# Nanobody variants against a Bacillaceae SseB domain protein

The target is the SseB protein N-terminal domain-containing protein from Bacillaceae.

Target sequence: MKYTFNLLEKSLIEAMKDNKKIAQFYKTLMNSNLWLVVSSEHGASDILIAEHYVQTMKSAAYRYLPVFSSKYPIEQMLKDEKTVCVSFKDMLPVLNEEIAILLNPDTPLSKLFIPEEIRMLKEDQNYFKQ

Starting nanobody, numbered sequentially along the chain: QVQLVESGGGSAQPGGSLRLSCAVSGSLSDNYFMGWFRQAPGKQRELVARISSSGSSINYADSVKGRFTISRDNGWNTVYLQSNSLKPEDSAVYYCNVYDLIGGDPFNNEYWGQGTQVTVSS

Co-folded model of the target and the binder:
Amino acid sequence: MKYTFNLLEKSLIEAMKDNKKIAQFYKTLMNSNLWLVVSSEHGASDILIAEHYVQTMKSAAYRYLPVFSSKYPIEQMLKDEKTVCVSFKDMLPVLNEEIAILLNPDTPLSKLFIPEEIRMLKEDQNYFKQ
Amino acid sequence: QVQLVESGGGSAQPGGSLRLSCAVSGSLSDNYFMGWFRQAPGKQRELVARISSSGSSINYADSVKGRFTISRDNGWNTVYLQSNSLKPEDSAVYYCNVYDLIGGDPFNNEYWGQGTQVTVSS
Repeated sequence: MKYTFNLLEKSLIEAMKDNKKIAQFYKTLMNSNLWLVVSSEHGASDILIAEHYVQTMKSAAYRYLPVFSSKYPIEQMLKDEKTVCVSFKDMLPVLNEEIAILLNPDTPLSKLFIPEEIRMLKEDQNYFKQ
Repeated sequence: QVQLVESGGGSAQPGGSLRLSCAVSGSLSDNYFMGWFRQAPGKQRELVARISSSGSSINYADSVKGRFTISRDNGWNTVYLQSNSLKPEDSAVYYCNVYDLIGGDPFNNEYWGQGTQVTVSS
């Protein structure tokens, strides 16, 4: 099965090739919708986003929210999980200052967003505008 | 490949000071964060301090504010953690960390040192 990259995924690939394109990637991201996995159990660490509780995960260094640029990775790796599609811009206000975001876990299009990076995006500032 | 080498760990008395250093080699983009995490036995690794490549964003854990200072040299080859007023609770393995916003490795844009032990006597 062939997969065609969407606009967000293409912008990430371009930024990986040329780091000067990171500002365009962020702009595209702020105008993109992402898929989240709805929690089947309301755990203490779940976050309420768009009227659904979504699961967070823990790594050695971060608690993070897994997000997906399309349903394709979810259908391949997570199968029958319930999902919700949410604007990235609408996710930002509900995230606390300690949560990271992990885009497309375990794929070549994976990107970690550390809490400091998320704060930059919430403030509508690019710390690296030069 | 980015490589990180920590130094400056060791033993201190309560109230003492240590200066940790992390030498960074390899290729980084223009857009990254550098910092320090620590992990005590049986505990989750936690952020201690982090600084952006521009220097405009500095973040400290609440437990170290006013006692620890993160800094870097002008060439961004070395990051330092000046650790003053040390407490037994600061005993941990300290890890240097670099986070490259968009790096050359599509699977991993985060790099870790092997760690340096800090032990503060009781």

All structures and binding effects described here are computed predictions, not measurements.

## CDR3 near target Lys111

The first variant combines p.Asp100Glu and p.Leu101Gln. Binder Asp100 has no stable contact, while Leu101 rests against target Ile22, Glu117 and Phe128 and hydrogen-bonds through its backbone to Lys111. Per the model, the pair probably boosts affinity, and this variant becomes the parent sequence. Gln101 keeps the backbone bond and adds hydrogen bonds to target Glu117 and Tyr127, whereas binder Glu100 only grazes target Lys111. An amide may suit this partly polar site better than leucine, though neither edit is tested alone.

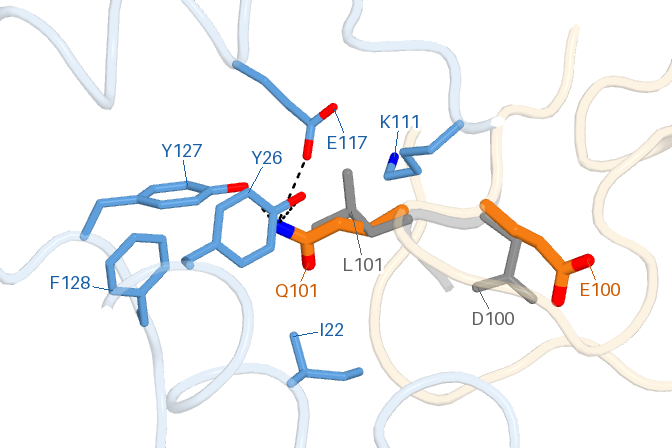
Edits p.Leu101Gln and p.Asp100Glu, with old side chains gray, new ones orange, and target residues including Lys111, Glu117 and Tyr127 blue. Throughout, dashed lines are the polar contacts of just the one model drawn; the description keeps to bonds found in a majority of the models.

## CDR2 near target Met120 and Gln130

The edit p.Ser57Asn replaces a serine that brushes target Met120. The modelled interface is plausibly more stable, and the edit is carried forward. Asn57 sits against Met120, suggesting that the longer side chain closes a small gap.

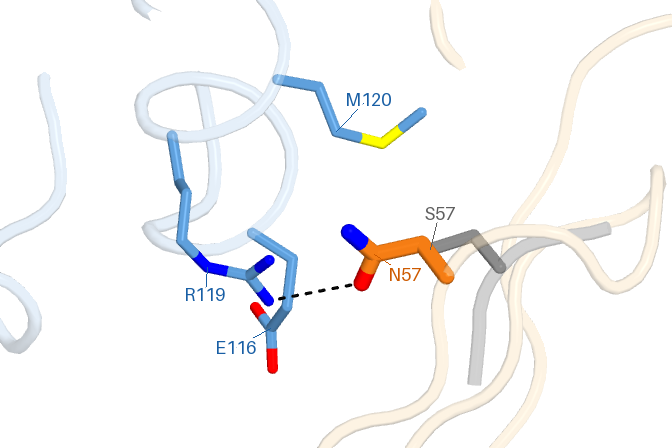
Edit p.Ser57Asn with target Glu116, Arg119 and Met120.

Nearby, p.Ser54His replaces a serine in marginal contact with target Gln130. Owing to this edit, the complex is predicted to weaken, so serine stays. His54 finds no steady partner. Binder Phe107 also loses target Asp106, and binder Asn109 loses its hydrogen bond to the target Leu112 backbone. The local contacts do not explain these distant losses.

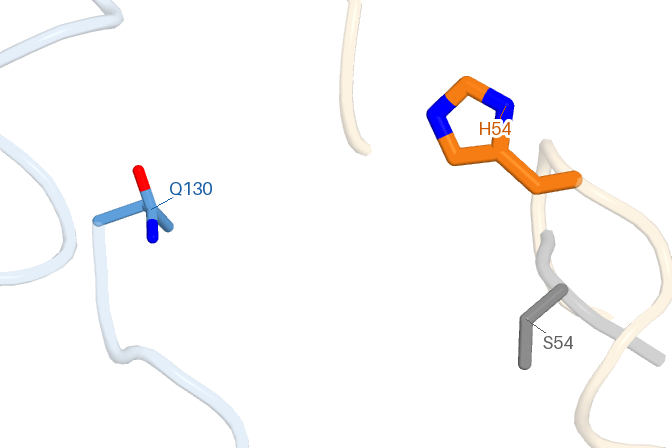
Edit p.Ser54His with target Gln130.

## Loop contacts along the target's helices and strands

The next variant carries p.Asn31Leu, p.Gln101Leu and p.Phe107Tyr. Binder Asn31 grazes target Gln130, binder Gln101 adds packing against target Tyr26 and Tyr127 to its hydrogen bonds, and binder Phe107 lies along target Asp106, Thr107 and Pro108. With these edits included, the binder is expected to fall far short of the parent sequence, which is kept. No reliable binding arrangement emerges. Losing the glutamine's polar bonds may contribute, but the starting nanobody docks with Leu101, so that is unlikely to be the whole cause.

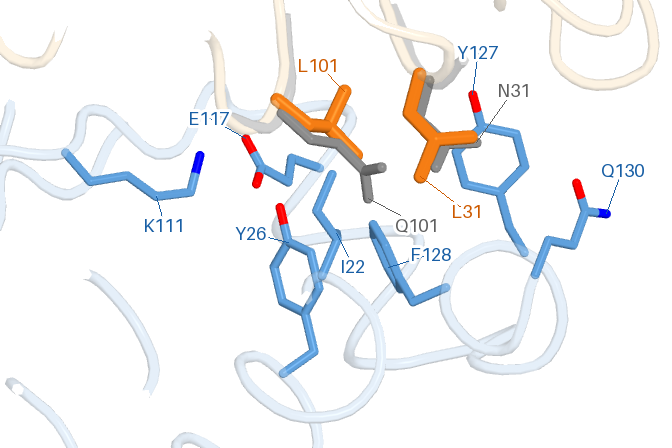
Edits p.Gln101Leu and p.Asn31Leu with target residues including Glu117, Tyr127 and Gln130.

Another variant joins p.Asp30Glu, p.Arg50Gly and p.Ile102Ala. Binder Asp30 skims target Asn19. Binder Arg50 forms a salt bridge with target Glu116, hydrogen-bonds to Tyr62 and touches Ile114, while binder Ile102 nestles among target Ala15, Met16, Ile22, Phe25 and Lys111. Per the model, the set probably lowers affinity sharply, and it is dropped. The binder cannot be placed with confidence, perhaps because a charge pair and a hydrophobic anchor are removed together.

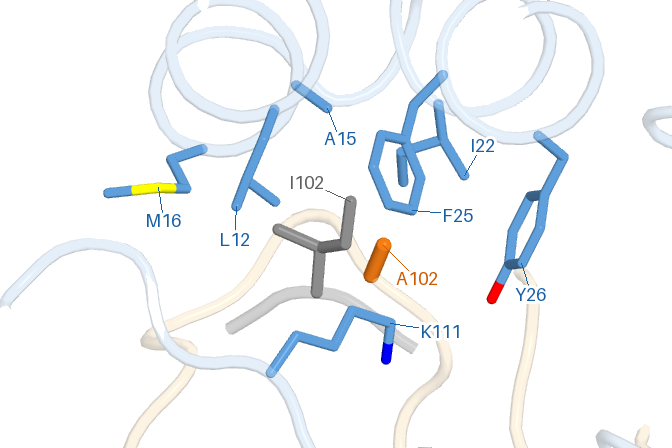
Edit p.Ile102Ala with target residues including Ala15, Met16, Ile22 and Phe25.

The edit p.Gly103Pro alters a CDR3 glycine that lightly touches target Met16. The computed interface is plausibly less stable, and glycine is retained. Proline touches Met16 just as lightly, but binder Asn109 loses its bond to the target Leu112 backbone. The rigid ring may disfavor the loop shape that positions Asn109.

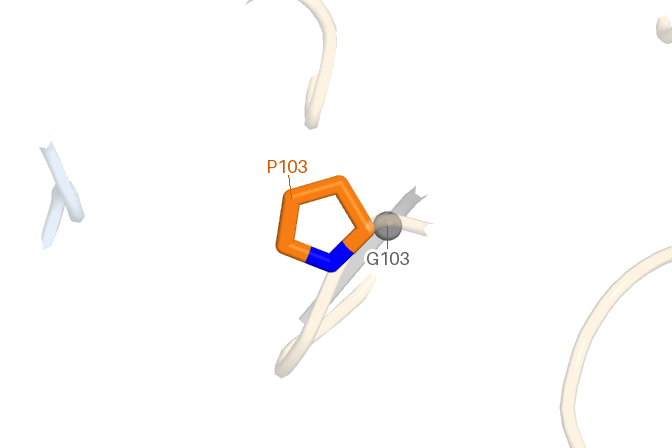
Edit p.Gly103Pro, with no target residue near enough to draw.

The edits p.Ser56Asn, p.Tyr99Arg and p.Pro106Leu come together. Binder Ser56 has no steady partner, and Pro106 leans on target Pro108. Binder Tyr99 hydrogen-bonds to target Lys111, Glu117 and the Leu112 backbone while covering Leu112 and Ile114. Owing to these edits, the predicted complex weakens greatly, and none is kept. No trustworthy pose remains. One possible cause is that Arg99 gives up aromatic packing and brings a positive charge near target Lys111.

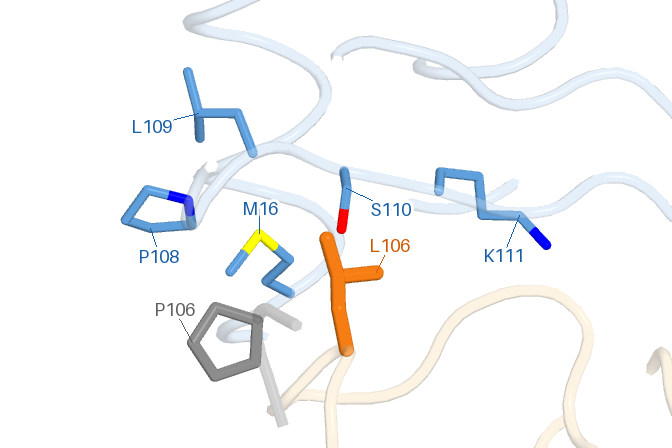
Edit p.Pro106Leu with target residues including Met16, Pro108 and Lys111.

The pair p.Asn59Tyr and p.Phe107Pro replaces an asparagine hydrogen-bonded to target Glu116 and the ring lying along target Asp106 to Pro108. As long as both are included, the binder is expected to underperform the parent sequence, so they are set aside. Tyr59 touches target Glu116 without the hydrogen bond, and binder Pro107 meets target Met16 and Pro108. Binder Gln44 loses its bond to the target Ser59 backbone, and binder Pro106 leaves target Pro108. These losses may outweigh the new packing.

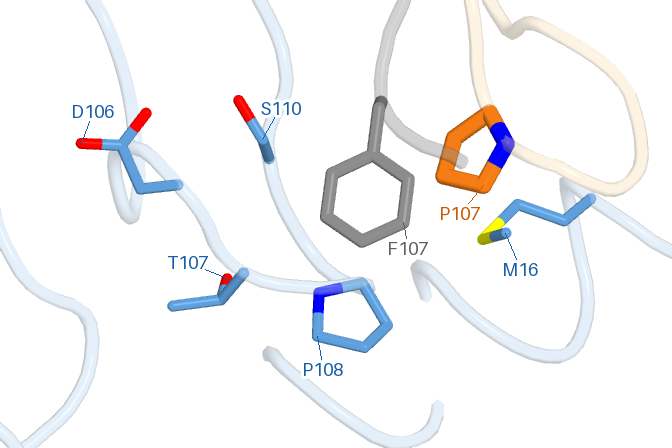
Edit p.Phe107Pro with target residues including Met16, Asp106 and Pro108.

## The patch around target Tyr62

On its own, p.Arg50Lys changes the arginine that engages target Tyr62, Ile114 and Glu116. Per the model, it probably lowers affinity by a wide margin, and arginine stays. The variant has no dependable docked structure. Positive charge alone appears insufficient, possibly because lysine lacks the reach and multiple hydrogen-bond donors of the flat guanidinium group.

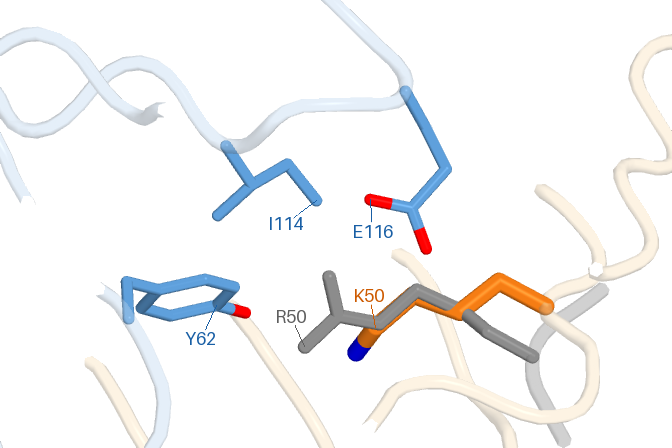
Edit p.Arg50Lys with target Tyr62, Ile114 and Glu116.

Next, p.Asn57Ser reverts the residue against target Met120, and p.Glu110Asp shortens a glutamate that touches and hydrogen-bonds to target Tyr62. The modelled interface is plausibly far less stable, and the parent sequence stands. The binder's placement becomes uncertain. Since earlier designs dock with Ser57, aspartate failing to reach Tyr62 is a reasonable inference, although that edit is not isolated.

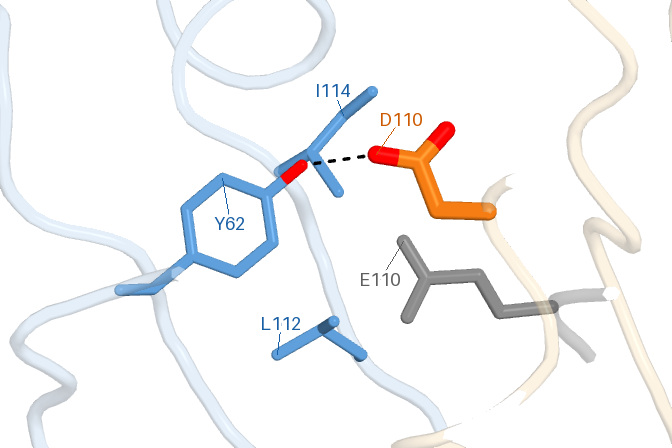
Edit p.Glu110Asp with target Tyr62, Leu112 and Ile114.

## CDR1 and CDR3 around target Ile22, Pro108 and Phe128

A further variant combines p.Asn57Ser, p.Gln101Leu and p.Ile102Ser. The old residues respectively touch target Met120, bond to Glu117 and Tyr127, and fill the patch around Ile22. Owing to these edits, the complex is predicted to weaken severely, and all are discarded. No credible pose is available to inspect. A small polar serine probably suits the hydrophobic patch poorly, and the two reversions may add to the cost.

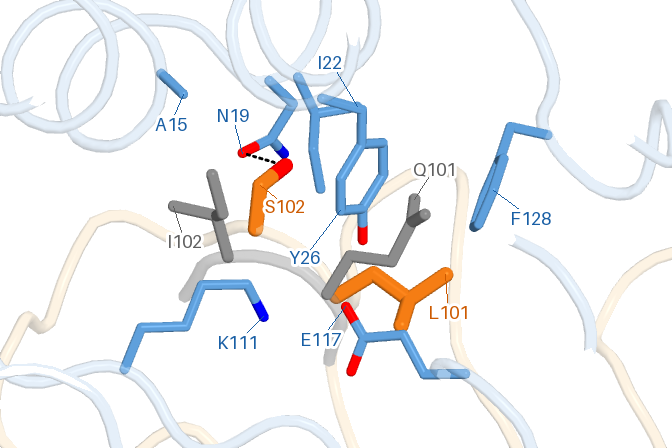
Edits p.Gln101Leu and p.Ile102Ser with target residues including Ala15, Ile22 and Glu117.

The following variant carries p.Ser29Asn, p.Gly104Lys and p.Phe107Gly. Binder Ser29 grazes target Asn19, binder Gly104 has no stable contact, and Phe107 covers target Asp106 to Pro108. With these edits included, the binder is expected to outbind the parent sequence by a wide margin, and it becomes the new parent. Asn29 hydrogen-bonds to target Asn19, binder Gly107 forms a backbone-to-backbone hydrogen bond with target Pro108, and binder Lys104 finds no steady partner.

Binder Asp30, Asn31 and Phe33 also gain contacts with target Asn19, Phe128 and Tyr127, respectively. Phe33 leaves target Met120, and binder Arg50 releases target Tyr62 and Ile114 but keeps its salt bridge. Binder Gln101 now lies against target Ile22, Tyr26 and Phe128 without its side-chain hydrogen bonds. Glycine may let CDR3 approach more closely while Asn29 secures CDR1, but the contributions cannot be separated.

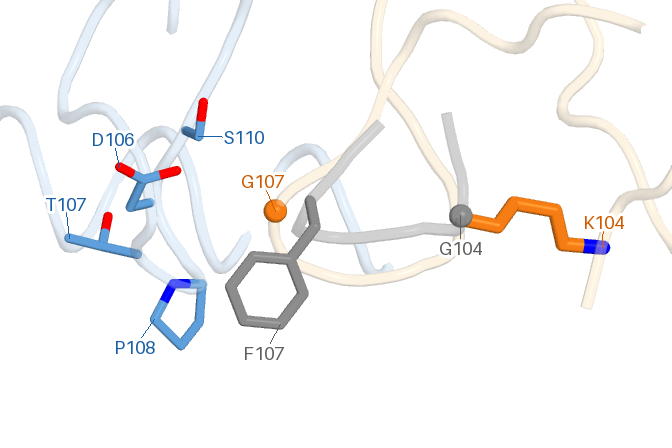
Edits p.Phe107Gly and p.Gly104Lys with target Asp106, Thr107, Pro108 and Ser110.

The edits p.Asn31Phe, p.Gln101Leu and p.Asn109Arg follow. Binder Asn31 and Gln101 both touch target Phe128, and binder Asn109 lies against target Lys111 and Leu112, bonding to the latter's backbone. Per the model, the combination probably lowers affinity greatly, and it is not adopted. Phe31 reaches target Ile22, Tyr127 and Phe128, and binder Leu101 meets target Glu117. However, the pose shifts, binder Arg109 has no steady contact, and binder Asn29 and Asp30 lose their bonds to target Asn19. The added aromatic packing apparently cannot offset the lost polar contacts.

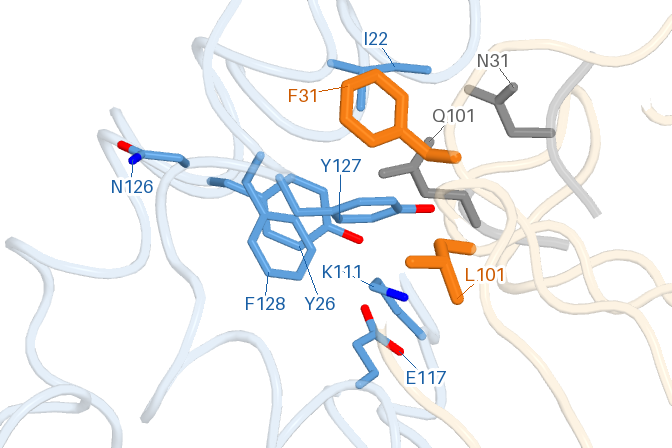
Edits p.Gln101Leu and p.Asn31Phe with target residues including Ile22, Tyr127 and Phe128.

The set p.Asn31Gln, p.Phe33Met and p.Pro106Arg changes two CDR1 residues on the target's Tyr127 and Phe128 patch, plus the proline against target Pro108. The computed interface is plausibly as stable as before, and the parent sequence is retained. Gln31 and Met33 preserve their predecessors' contacts, while Arg106 only skims target Pro108. Binder Tyr99 and Ile102 gain packing with target Tyr127 and Leu12, respectively, so small gains and losses may cancel.

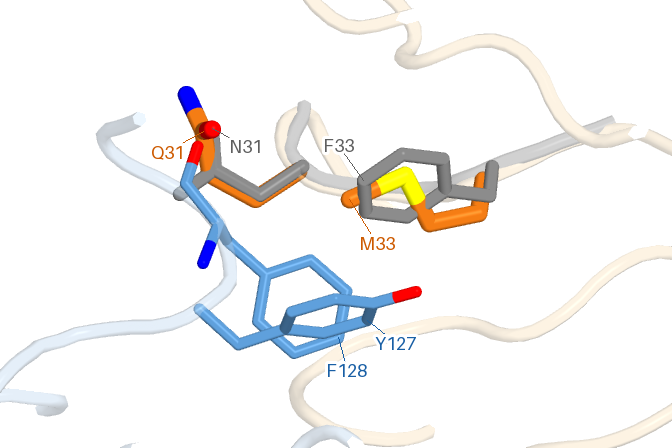
Edits p.Phe33Met and p.Asn31Gln with target Tyr127 and Phe128.

The single edit p.Asn31His replaces the asparagine resting on target Phe128. Owing to it, the predicted complex weakens, and asparagine stays. His31 touches target Ile22 and hydrogen-bonds to Tyr127, but the binder shifts. Its Asp30 loses the bond to target Asn19, and its Phe33 moves from target Tyr127 and Phe128 to Glu116 and Glu117. As with Phe31, a ring here may gain contacts by displacing its neighbors.

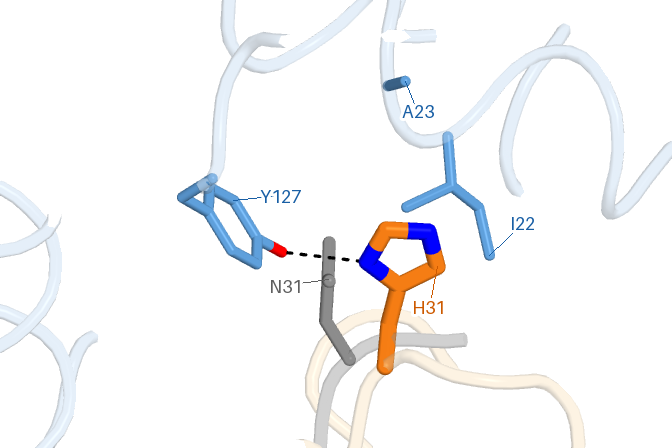
Edit p.Asn31His, with the old binder laid onto the new pose, beside target Ile22, Ala23 and Tyr127.

## The whole interface

The best design carries p.Ser29Asn, p.Ser57Asn, p.Asp100Glu, p.Leu101Gln, p.Gly104Lys and p.Phe107Gly. It is predicted to bind far better than the starting nanobody, with a confidently modelled interface.

Final sequence: QVQLVESGGGSAQPGGSLRLSCAVSGSLNDNYFMGWFRQAPGKQRELVARISSSGSNINYADSVKGRFTISRDNGWNTVYLQSNSLKPEDSAVYYCNVYEQIGKDPGNNEYWGQGTQVTVSS

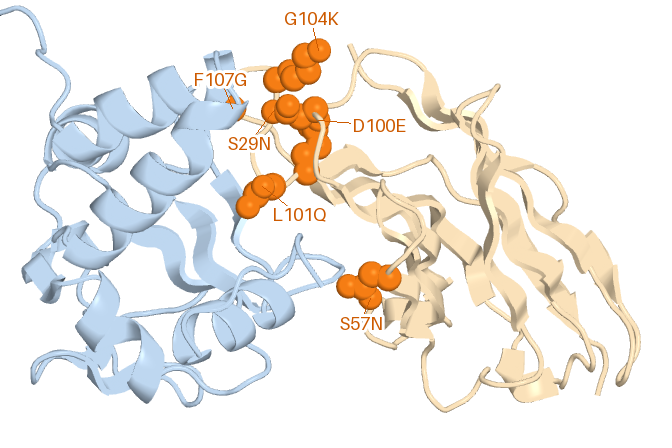
The final complex, with the target pale blue, the binder pale orange and side chains that differ from the start as orange spheres.

The predictions favor a binder whose CDR3 carries much of the interface. It offers an aromatic hydrogen-bonding Tyr99 to target Leu112, Ile114 and Glu117, an amide at position 101, and a bulky hydrophobic Ile102 to the patch around target Ile22. Binder Gly107 and Asn109 bond to the target backbone, and binder Glu110 reaches target Tyr62. Outside CDR3, the predictions favor Arg50 opposite target Glu116, asparagine at binder positions 29 and 57, an amide at 31, and phenylalanine or methionine at 33. The unedited framework residues Phe37, Gln44, Arg45 and Trp112 hold the target loop around Ala61.

Single edits argue against lysine at binder position 50, histidine at 31 or 54, and proline at 103. With less certainty, combined edits argue against shrinking Ile102 or Glu110, restoring Leu101, or putting arginine at 99 or 109.